# Side-chain edits to a nanobody against a Rosistilla SseB domain protein

The starting design is a nanobody (VHH) modelled with all three of its binding loops, the CDRs, against the SseB protein N-terminal domain-containing protein from Rosistilla. All structures and binding effects described here are computed predictions, not measurements.

Target sequence, possibly a single domain of the protein: MDDLSSESVNLQPWLLLSDAGPACWQMQDDRIALAMFTDQAKAQQYATNAQLQNSQCLQPSPIDLVRTMAMCVEGAIEVAVLDPDQNSARRVFDLPVILKKVRDDLRAGKPLTW

Starting nanobody: AVQLQASGGGFVQPGGSLRLSCAASGFTFSLLIMGWFRQAPGKEREFVSAITRFGGSTYYADSVKGRFTISRDNSKNTVYLQMNSLRAEDTATYYCAATAFASTKESKYQYWGQGTQVTVSS

The two are predicted to dock like this:
């Protein structure tokens, strides 16, 4: 039963959008991370728990996600986290490293992966 | 490719009005915070105004507060700048720009339009 491993390879994360920006999460080392979610329900639960008013869940296309990550890095948000809650997150992504990998993979004709 | 197309510039007398438009394509518009910058000849590009994704907040440079109004129509993928009570010092090329987080600093905007010229004759 490898469905979870297949889903990890094809991850298309959800973002939680507020009016001023995508939702962010403060890491224990004080860095601010882009919050990403494996499904809409987790994004919605995060919004409820954090009392985020007027938020919307969005599952961007892979290229729009990459573009969003690039805009985050320009705004000094250099980390993303997957499925954050109060104390932890499932994965941590270094956005500059991800963007370099994506650029290299596109030059090689490879699909976008995380 | 992401494209921002600014339009609506022109010649106007002091005290007059113009409305600029910026149409966006090639990106999900609701992901974008939109801004306007301007550059007069021989000067640095400066912040004019910004609007959040859903229009809940707007930001203005002190020099334009009360005279300029930014708005957006997400169904048309377009941001607008209504410019009233125009002055000679408003003469500049006006650029629309896009980012994920609102900022007055041009270095935080990744996508830029080609600009539209506004000339206030005096």
């Amino acid at each position: 039963m490898d469905d979870l491993s297949s889903e990890s390879v094809n991850l298309q994360p959800w973002l939680l959008l507020s009016d001023a920006g995508p939702a962010c999460w403060q890491m224990q080392d004080d860095r601010i991370a882009l919050a990403m979610f494996t499904d809409q329900a987790k994004a919605q639960q995060y919004a409820t728990n954090a009392q985020l008013q007027n938020s919307q869940c969005l599952q961007p296309s892979p290229i729009d996600l990459v573009r969003t990550m690039a805009m985050c890095v320009e705004g000094a948000i250099e980390v993303a986290v997957l499925d954050p809650d109060q104390n932890s997150a499932r994965r941590v992504f270094d956005l500059p490293v991800i963007l370099k990998k994506v650029r290299d993979d596109l030059r090689a004709g490879k699909p976008l992966t995380w | 490719a992401v494209q921002l197309q600014a339009s609506g510039g022109g010649f106007v007398q002091p005290g007059g009005s113009l409305r600029l438009s910026c149409a966006a394509s090639g990106f999900t518009f609701s992901l974008l915070i939109m801004g306007w910058f301007r550059q007069a000849p021989g000067k640095e590009r400066e912040f004019v105004s910004a609007i959040t994704r859903f229009g809940g907040s707007t930001y203005y440079a002190d020099s334009v507060k009360g005279r300029f109004t930014i708005s957006r129509d997400n169904s048309k993928n377009t941001v607008y700048l209504q410019m009233n009570s125009l002055r000679a010092e408003d003469t500049a090329t006006y650029y629309c720009a896009a980012t994920a987080f609102a900022s007055t600093k041009e270095s935080k905007y990744q996508y830029w339009g080609q600009g539209t010229q506004v000339t206030v004759s005096s």

Numbering runs sequentially along each chain and follows no antibody scheme. CDR1 lies along a target helix bearing Asp64, Arg67 and Met71. CDR2 meets a target loop, where it surrounds Asp19 with hydrogen bonds. CDR3 touches both the loop and the helix. Each variant is compared with the reference, the best design so far, which at first is the starting design.

1. What happens on changing leucine 31 to tyrosine? In CDR1, Leu31 rests against the target's strand residues Leu17 and Leu58. Result: The edit is predicted to destabilize the complex, so leucine stays. Tyrosine cannot be placed reliably, though its larger, polar-tipped ring may fit this hydrophobic spot poorly.

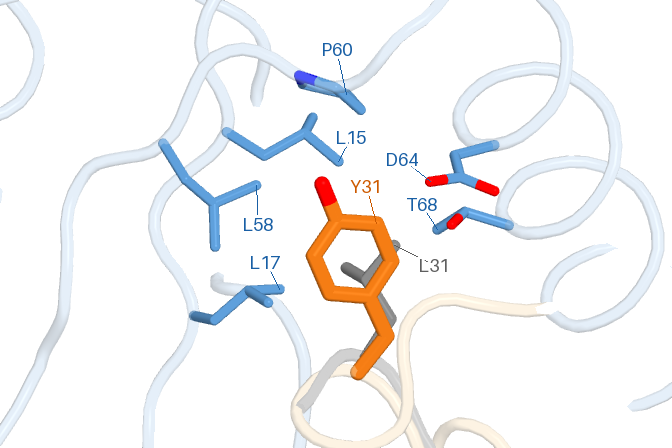
Leucine 31 to tyrosine, with the old side chain gray, the new one orange, and target residues including Leu17, Leu58 and Asp64 blue. These views use one predicted model apiece and draw its polar contacts as dashes; some don't hold up in repeat predictions, and the text doesn't count them.

2. How does alanine 100 to leucine fare? This CDR3 alanine touches only the target's Met71. Result: The calculation favors the variant, which becomes the reference. Leu100 reaches Thr68, Met71 and Cys72 on the target helix, probably filling space that a methyl group leaves empty. Among other shifts, the binder's Ala102 gains a backbone hydrogen bond with target Ala20, while its Phe101 loses contact with target Cys72.

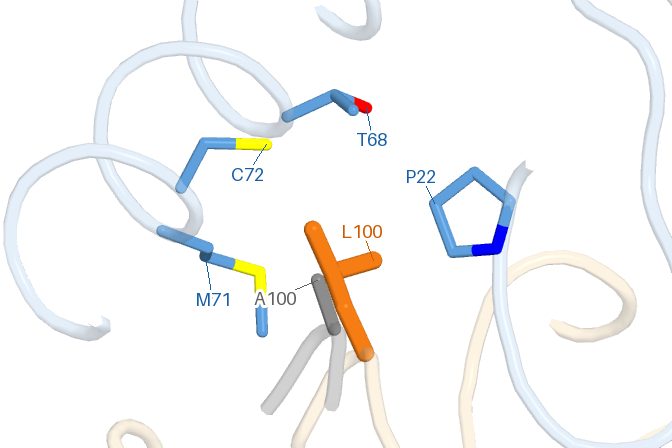
Alanine 100 to leucine, beside target Pro22, Thr68, Met71 and Cys72.

3. What does phenylalanine 54 to leucine do? In CDR2, Phe54 lies against target Leu17, Ser18, Asp19 and Gln56, and its backbone hydrogen-bonds to Asp19. Result: The edit is predicted to be neutral and is not kept. Leu54 retains the hydrogen bond but gives up the packing, suggesting that the aromatic ring is dispensable.

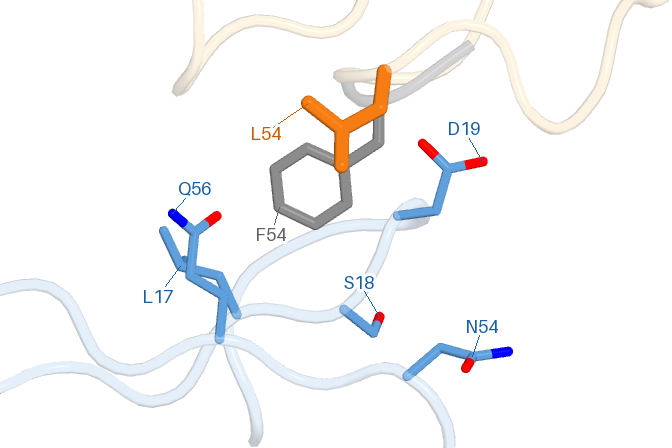
Phenylalanine 54 to leucine, near target Leu17, Ser18, Asp19 and Gln56.

4. What about phenylalanine 54 to glycine, which removes that same side chain from beside the target loop? Result: The predicted effect is strongly negative, and phenylalanine stays. No dependable structure emerges, but glycine's flexibility may loosen the CDR2 backbone that holds target Asp19.

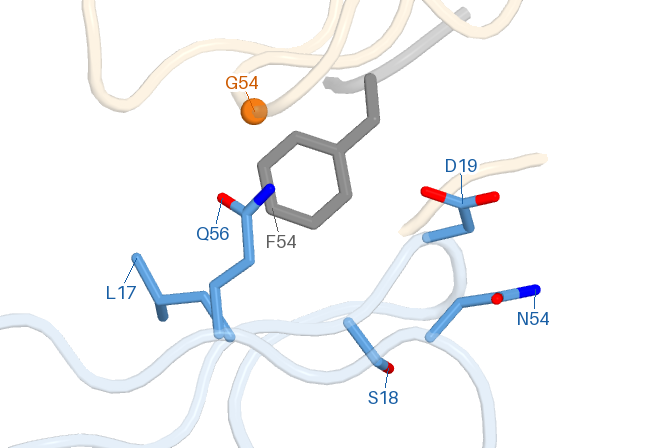
Phenylalanine 54 to glycine, near target Leu17, Ser18, Asp19 and Gln56.

5. How does the complex respond to changing phenylalanine 27 to methionine? This CDR1 ring sits on the target helix at Asp64, Arg67 and Met71. Result: The edit is predicted to stabilize the complex and is carried forward. Met27 touches target Arg67, Thr68 and Met71, and the binder's Leu31 now reaches target Asp64. A flexible hydrophobic chain may let CDR1 settle more comfortably than a rigid ring does.

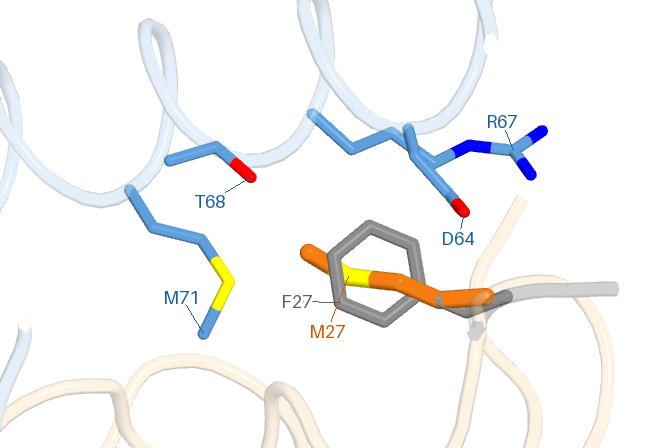
Phenylalanine 27 to methionine, with target Asp64, Arg67, Thr68 and Met71.

6. What follows from isoleucine 33 to serine? Ile33, in CDR1, leans on Ala20 in the target loop. Result: Serine is predicted to be tolerated, with no clear gain, so the reference stands. It only grazes target Asp19 and Ala20. The binder's Leu100 gains packing while its Thr52, Arg53 and Phe101 lose some, and these shifts may cancel out.

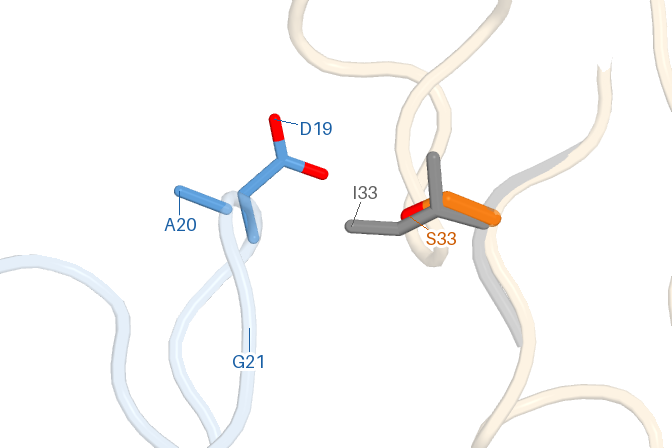
Isoleucine 33 to serine, beside target Asp19, Ala20 and Gly21.

7. How does phenylalanine 54 to leucine fare now that the binder carries Met27? The ring still contacts target Leu17, Ser18, Asp19 and Gln56. Result: Here the edit is predicted to be beneficial, and it joins the reference. Leu54 again keeps only its backbone hydrogen bond to target Asp19, while the binder's Arg53 gains hydrogen bonds to target Asp19 and Gln56. The Gln56 bond, not gained in variant 3, may account for the different outcome.

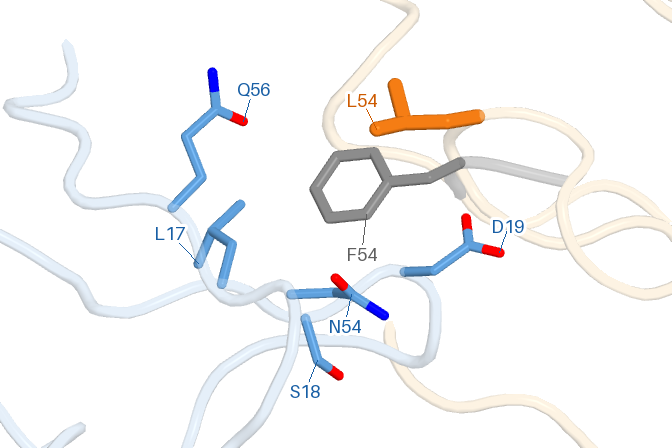
Phenylalanine 54 to leucine, with target Leu17, Ser18, Asp19 and Gln56.

8. What is the effect of glutamine 110 to glycine? This CDR3 glutamine lies against Met71 and Glu74 on the target helix. Result: The variant is disfavored by the calculation and set aside. Gly110 merely brushes target Glu74, and the binder's Arg53 loses its bond to target Gln56. Lost coverage of the helix is a plausible cost.

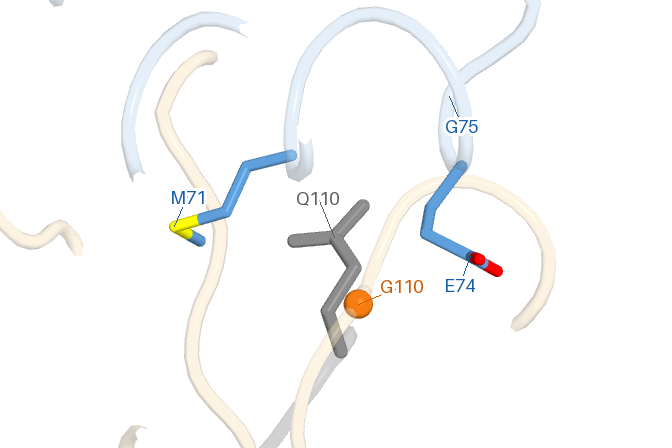
Glutamine 110 to glycine, near target Met71, Glu74 and Gly75.

9. And glutamine 110 to leucine, which swaps the amide beside target Met71 and Glu74 for a hydrocarbon? Result: The edit is predicted to be deleterious, so glutamine remains. Leucine touches the same residues, so the contacts do not explain the drop. Taken with glycine, it hints that this position needs both reach and polarity.

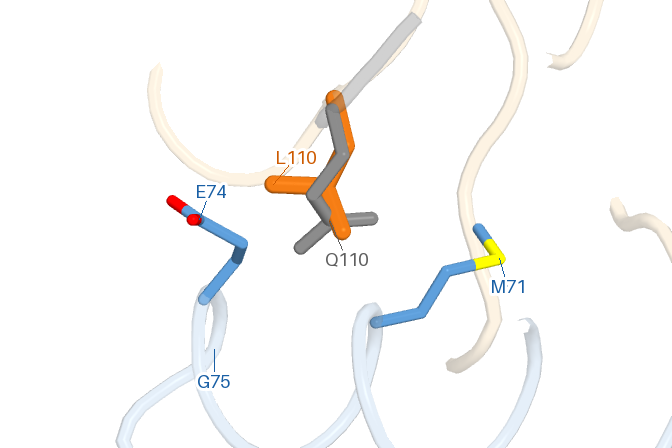
Glutamine 110 to leucine, near target Met71, Glu74 and Gly75.

10. What does isoleucine 33 to serine do with Leu54 in the binder? The isoleucine still rests on target Ala20. Result: The predicted effect is positive, and this variant becomes the reference. Ser33 itself hardly meets Ala20, but the binder's Leu31 regains target Leu17, its Leu54 settles against target Asp19, and its Gly55 backbone hydrogen-bonds to that aspartate. Although some other contacts are lost, the smaller side chain may give CDR1 and CDR2 room to adjust in this background.

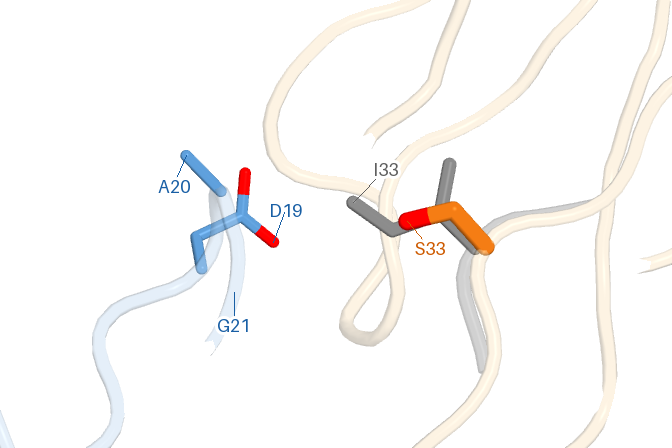
Isoleucine 33 to serine, with target Asp19, Ala20 and Gly21.

11. How does leucine 100 to asparagine compare? The binder's Leu100 now sits among target Pro22, Thr68, Met71 and Cys72. Result: Asparagine is predicted to destabilize the complex and is not adopted. It still touches target Pro22 and Met71 and hydrogen-bonds to the Thr68 backbone, but no longer packs against Thr68 or Cys72. The new bond apparently does not repay the cost of putting an amide in a largely nonpolar site.

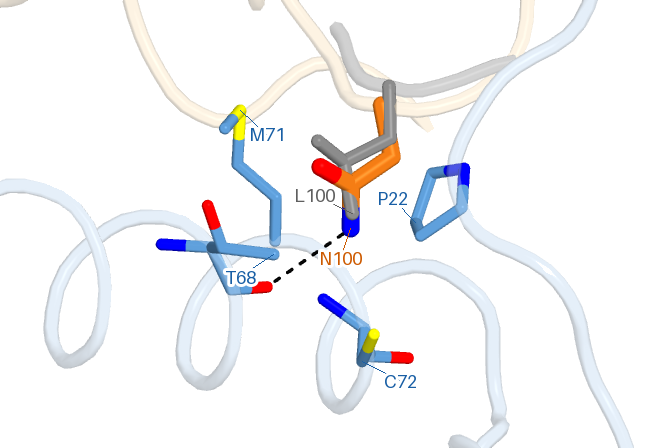
Leucine 100 to asparagine, among target Pro22, Thr68, Met71 and Cys72.

12. What happens with threonine 52 to aspartate? In CDR2, Thr52 both touches and hydrogen-bonds to target Asp19. Result: The edit is predicted to be severely damaging, and threonine stays. Asp52 loses the hydrogen bond and puts its negative charge close to that of target Asp19, making repulsion a likely cause. The binder's Gly55 also loses its bond to Asp19, though its Ser57 gains one.

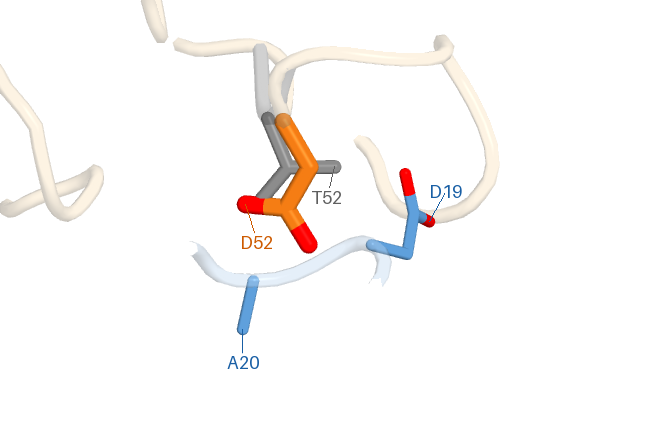
Threonine 52 to aspartate, beside target Asp19 and Ala20.

13. What about threonine 52 to arginine, which replaces the hydroxyl bonded to target Asp19 with a long, positive side chain? Result: The calculation strongly disfavors it, leaving the reference unchanged. Arg52 lies against target Asp19 and Ala20 without forming a salt bridge, and the binder's Arg53 and Gly55 lose their backbone bonds to Asp19. Its bulk probably disrupts the loop despite the complementary charge.

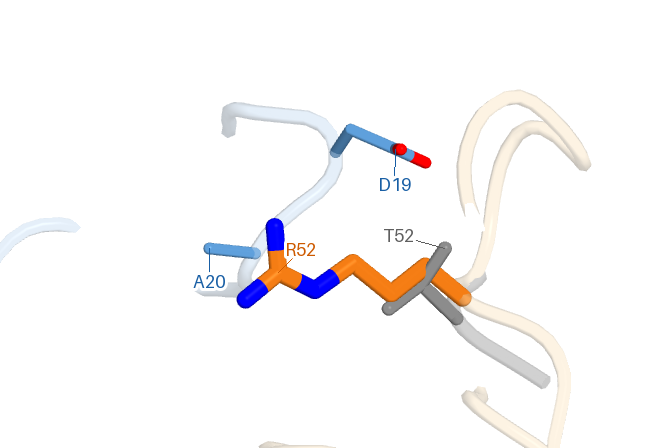
Threonine 52 to arginine, beside target Asp19 and Ala20.

14. How does leucine 100 to lysine fare, where leucine contacts target Pro22, Thr68, Met71 and Cys72? Result: Lysine is predicted to be highly deleterious, so leucine is retained. The modelled arrangement is too uncertain to assign contacts. Burying a charge in this nonpolar patch would likely cost even more than burying asparagine's amide.

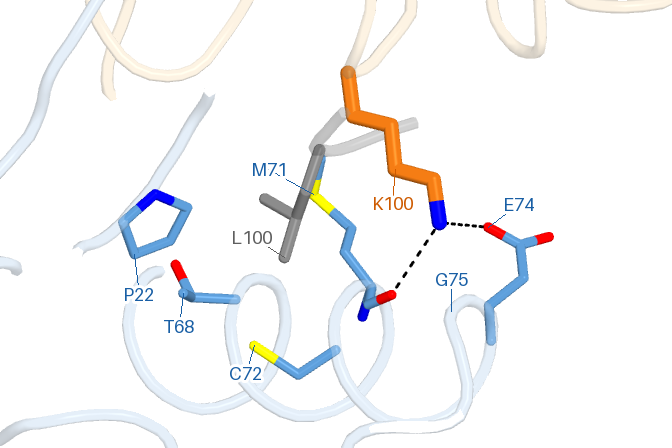
Leucine 100 to lysine, with target Pro22, Thr68, Met71, Cys72 and Glu74.

15. What comes of serine 57 to asparagine? This CDR2 serine makes only glancing contact with target Asp19. Result: The edit is predicted to be neutral, and serine stays. Asn57 hydrogen-bonds to Asp19 through both backbone and side chain. These bonds may simply replace ones made with water, for little net gain.

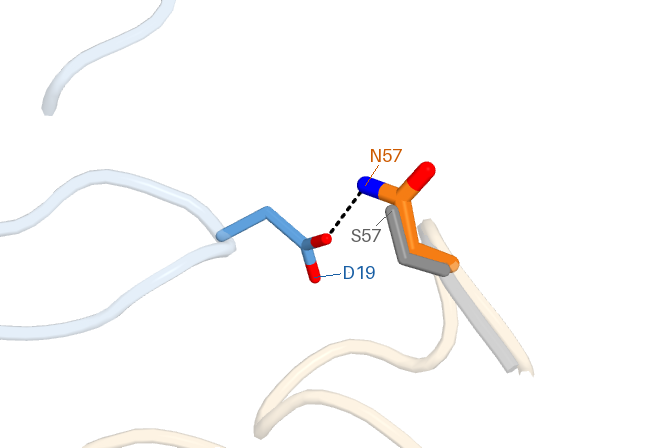
Serine 57 to asparagine, next to target Asp19.

16. What does methionine 27 to phenylalanine, a return to the starting residue, do in this background? The binder's Met27 currently touches target Asp64, Arg67 and Met71. Result: The predicted effect is negative, and methionine is kept. Phenylalanine contacts the same residues, but the binder's Leu31 loses target Asp64. This mirrors variant 5 and suggests that methionine helps through the fit of the surrounding loop.

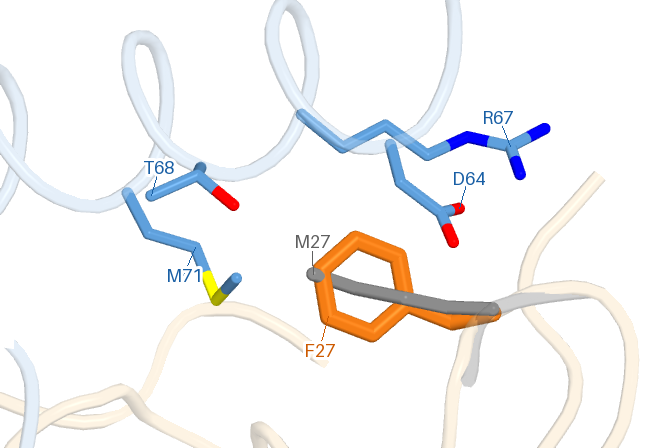
Methionine 27 to phenylalanine, with target Asp64, Arg67, Thr68 and Met71.

17. How does threonine 52 to isoleucine fare? It keeps the branched shape of the threonine that hydrogen-bonds to target Asp19, with an ethyl group in place of the hydroxyl. Result: The edit is predicted to destabilize the complex greatly and is rejected. There is no trustworthy structure to inspect, but isoleucine's side chain cannot hydrogen-bond. All three replacements point to a need for a small, uncharged hydrogen-bond donor.

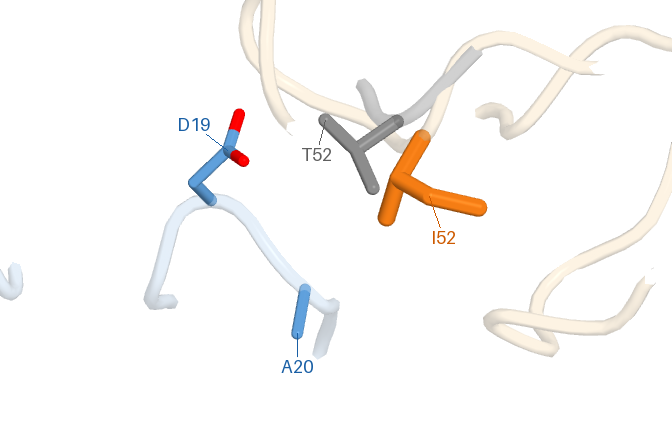
Threonine 52 to isoleucine, laid onto the earlier design's pose beside target Asp19 and Ala20.

The best design overall is variant 10, which the calculation favors over the start by a large margin. It combines phenylalanine 27 to methionine, isoleucine 33 to serine, phenylalanine 54 to leucine and alanine 100 to leucine.

Final nanobody: AVQLQASGGGFVQPGGSLRLSCAASGMTFSLLSMGWFRQAPGKEREFVSAITRLGGSTYYADSVKGRFTISRDNSKNTVYLQMNSLRAEDTATYYCAATLFASTKESKYQYWGQGTQVTVSS

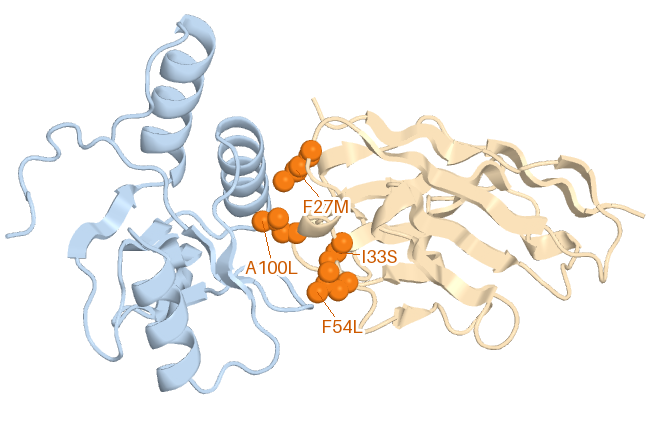
The whole final complex, with the target pale blue, the binder pale orange, and side chains that differ from the start as orange spheres.

In this confidently modelled complex, two regions of the target carry most of the interface. Along the helix, the predictions favor a binder that covers target Met71, here with Met27, Leu32, Leu100, Gln110 and Tyr111, while the binder's Gly26 and Thr28 hydrogen-bond to target Arg67 and Asp64, respectively. Binder position 100 does best with a medium-sized hydrophobic side chain, 27 with flexible methionine, 31 with leucine rather than tyrosine, and 110 with long, polar glutamine.

At the target loop, the predictions favor holding Asp19 with the binder's Thr52 hydroxyl and the backbone of its residues 53 to 56, while its Phe101 covers target Ala20 to Pro22. Leucine at binder position 54 and serine at 33 help only in some backgrounds, and extra hydrogen bonds from 57 bring no clear benefit. The edits to avoid most, by these predictions, are a charged or purely hydrophobic replacement at 52, glycine at 54 and lysine at 100.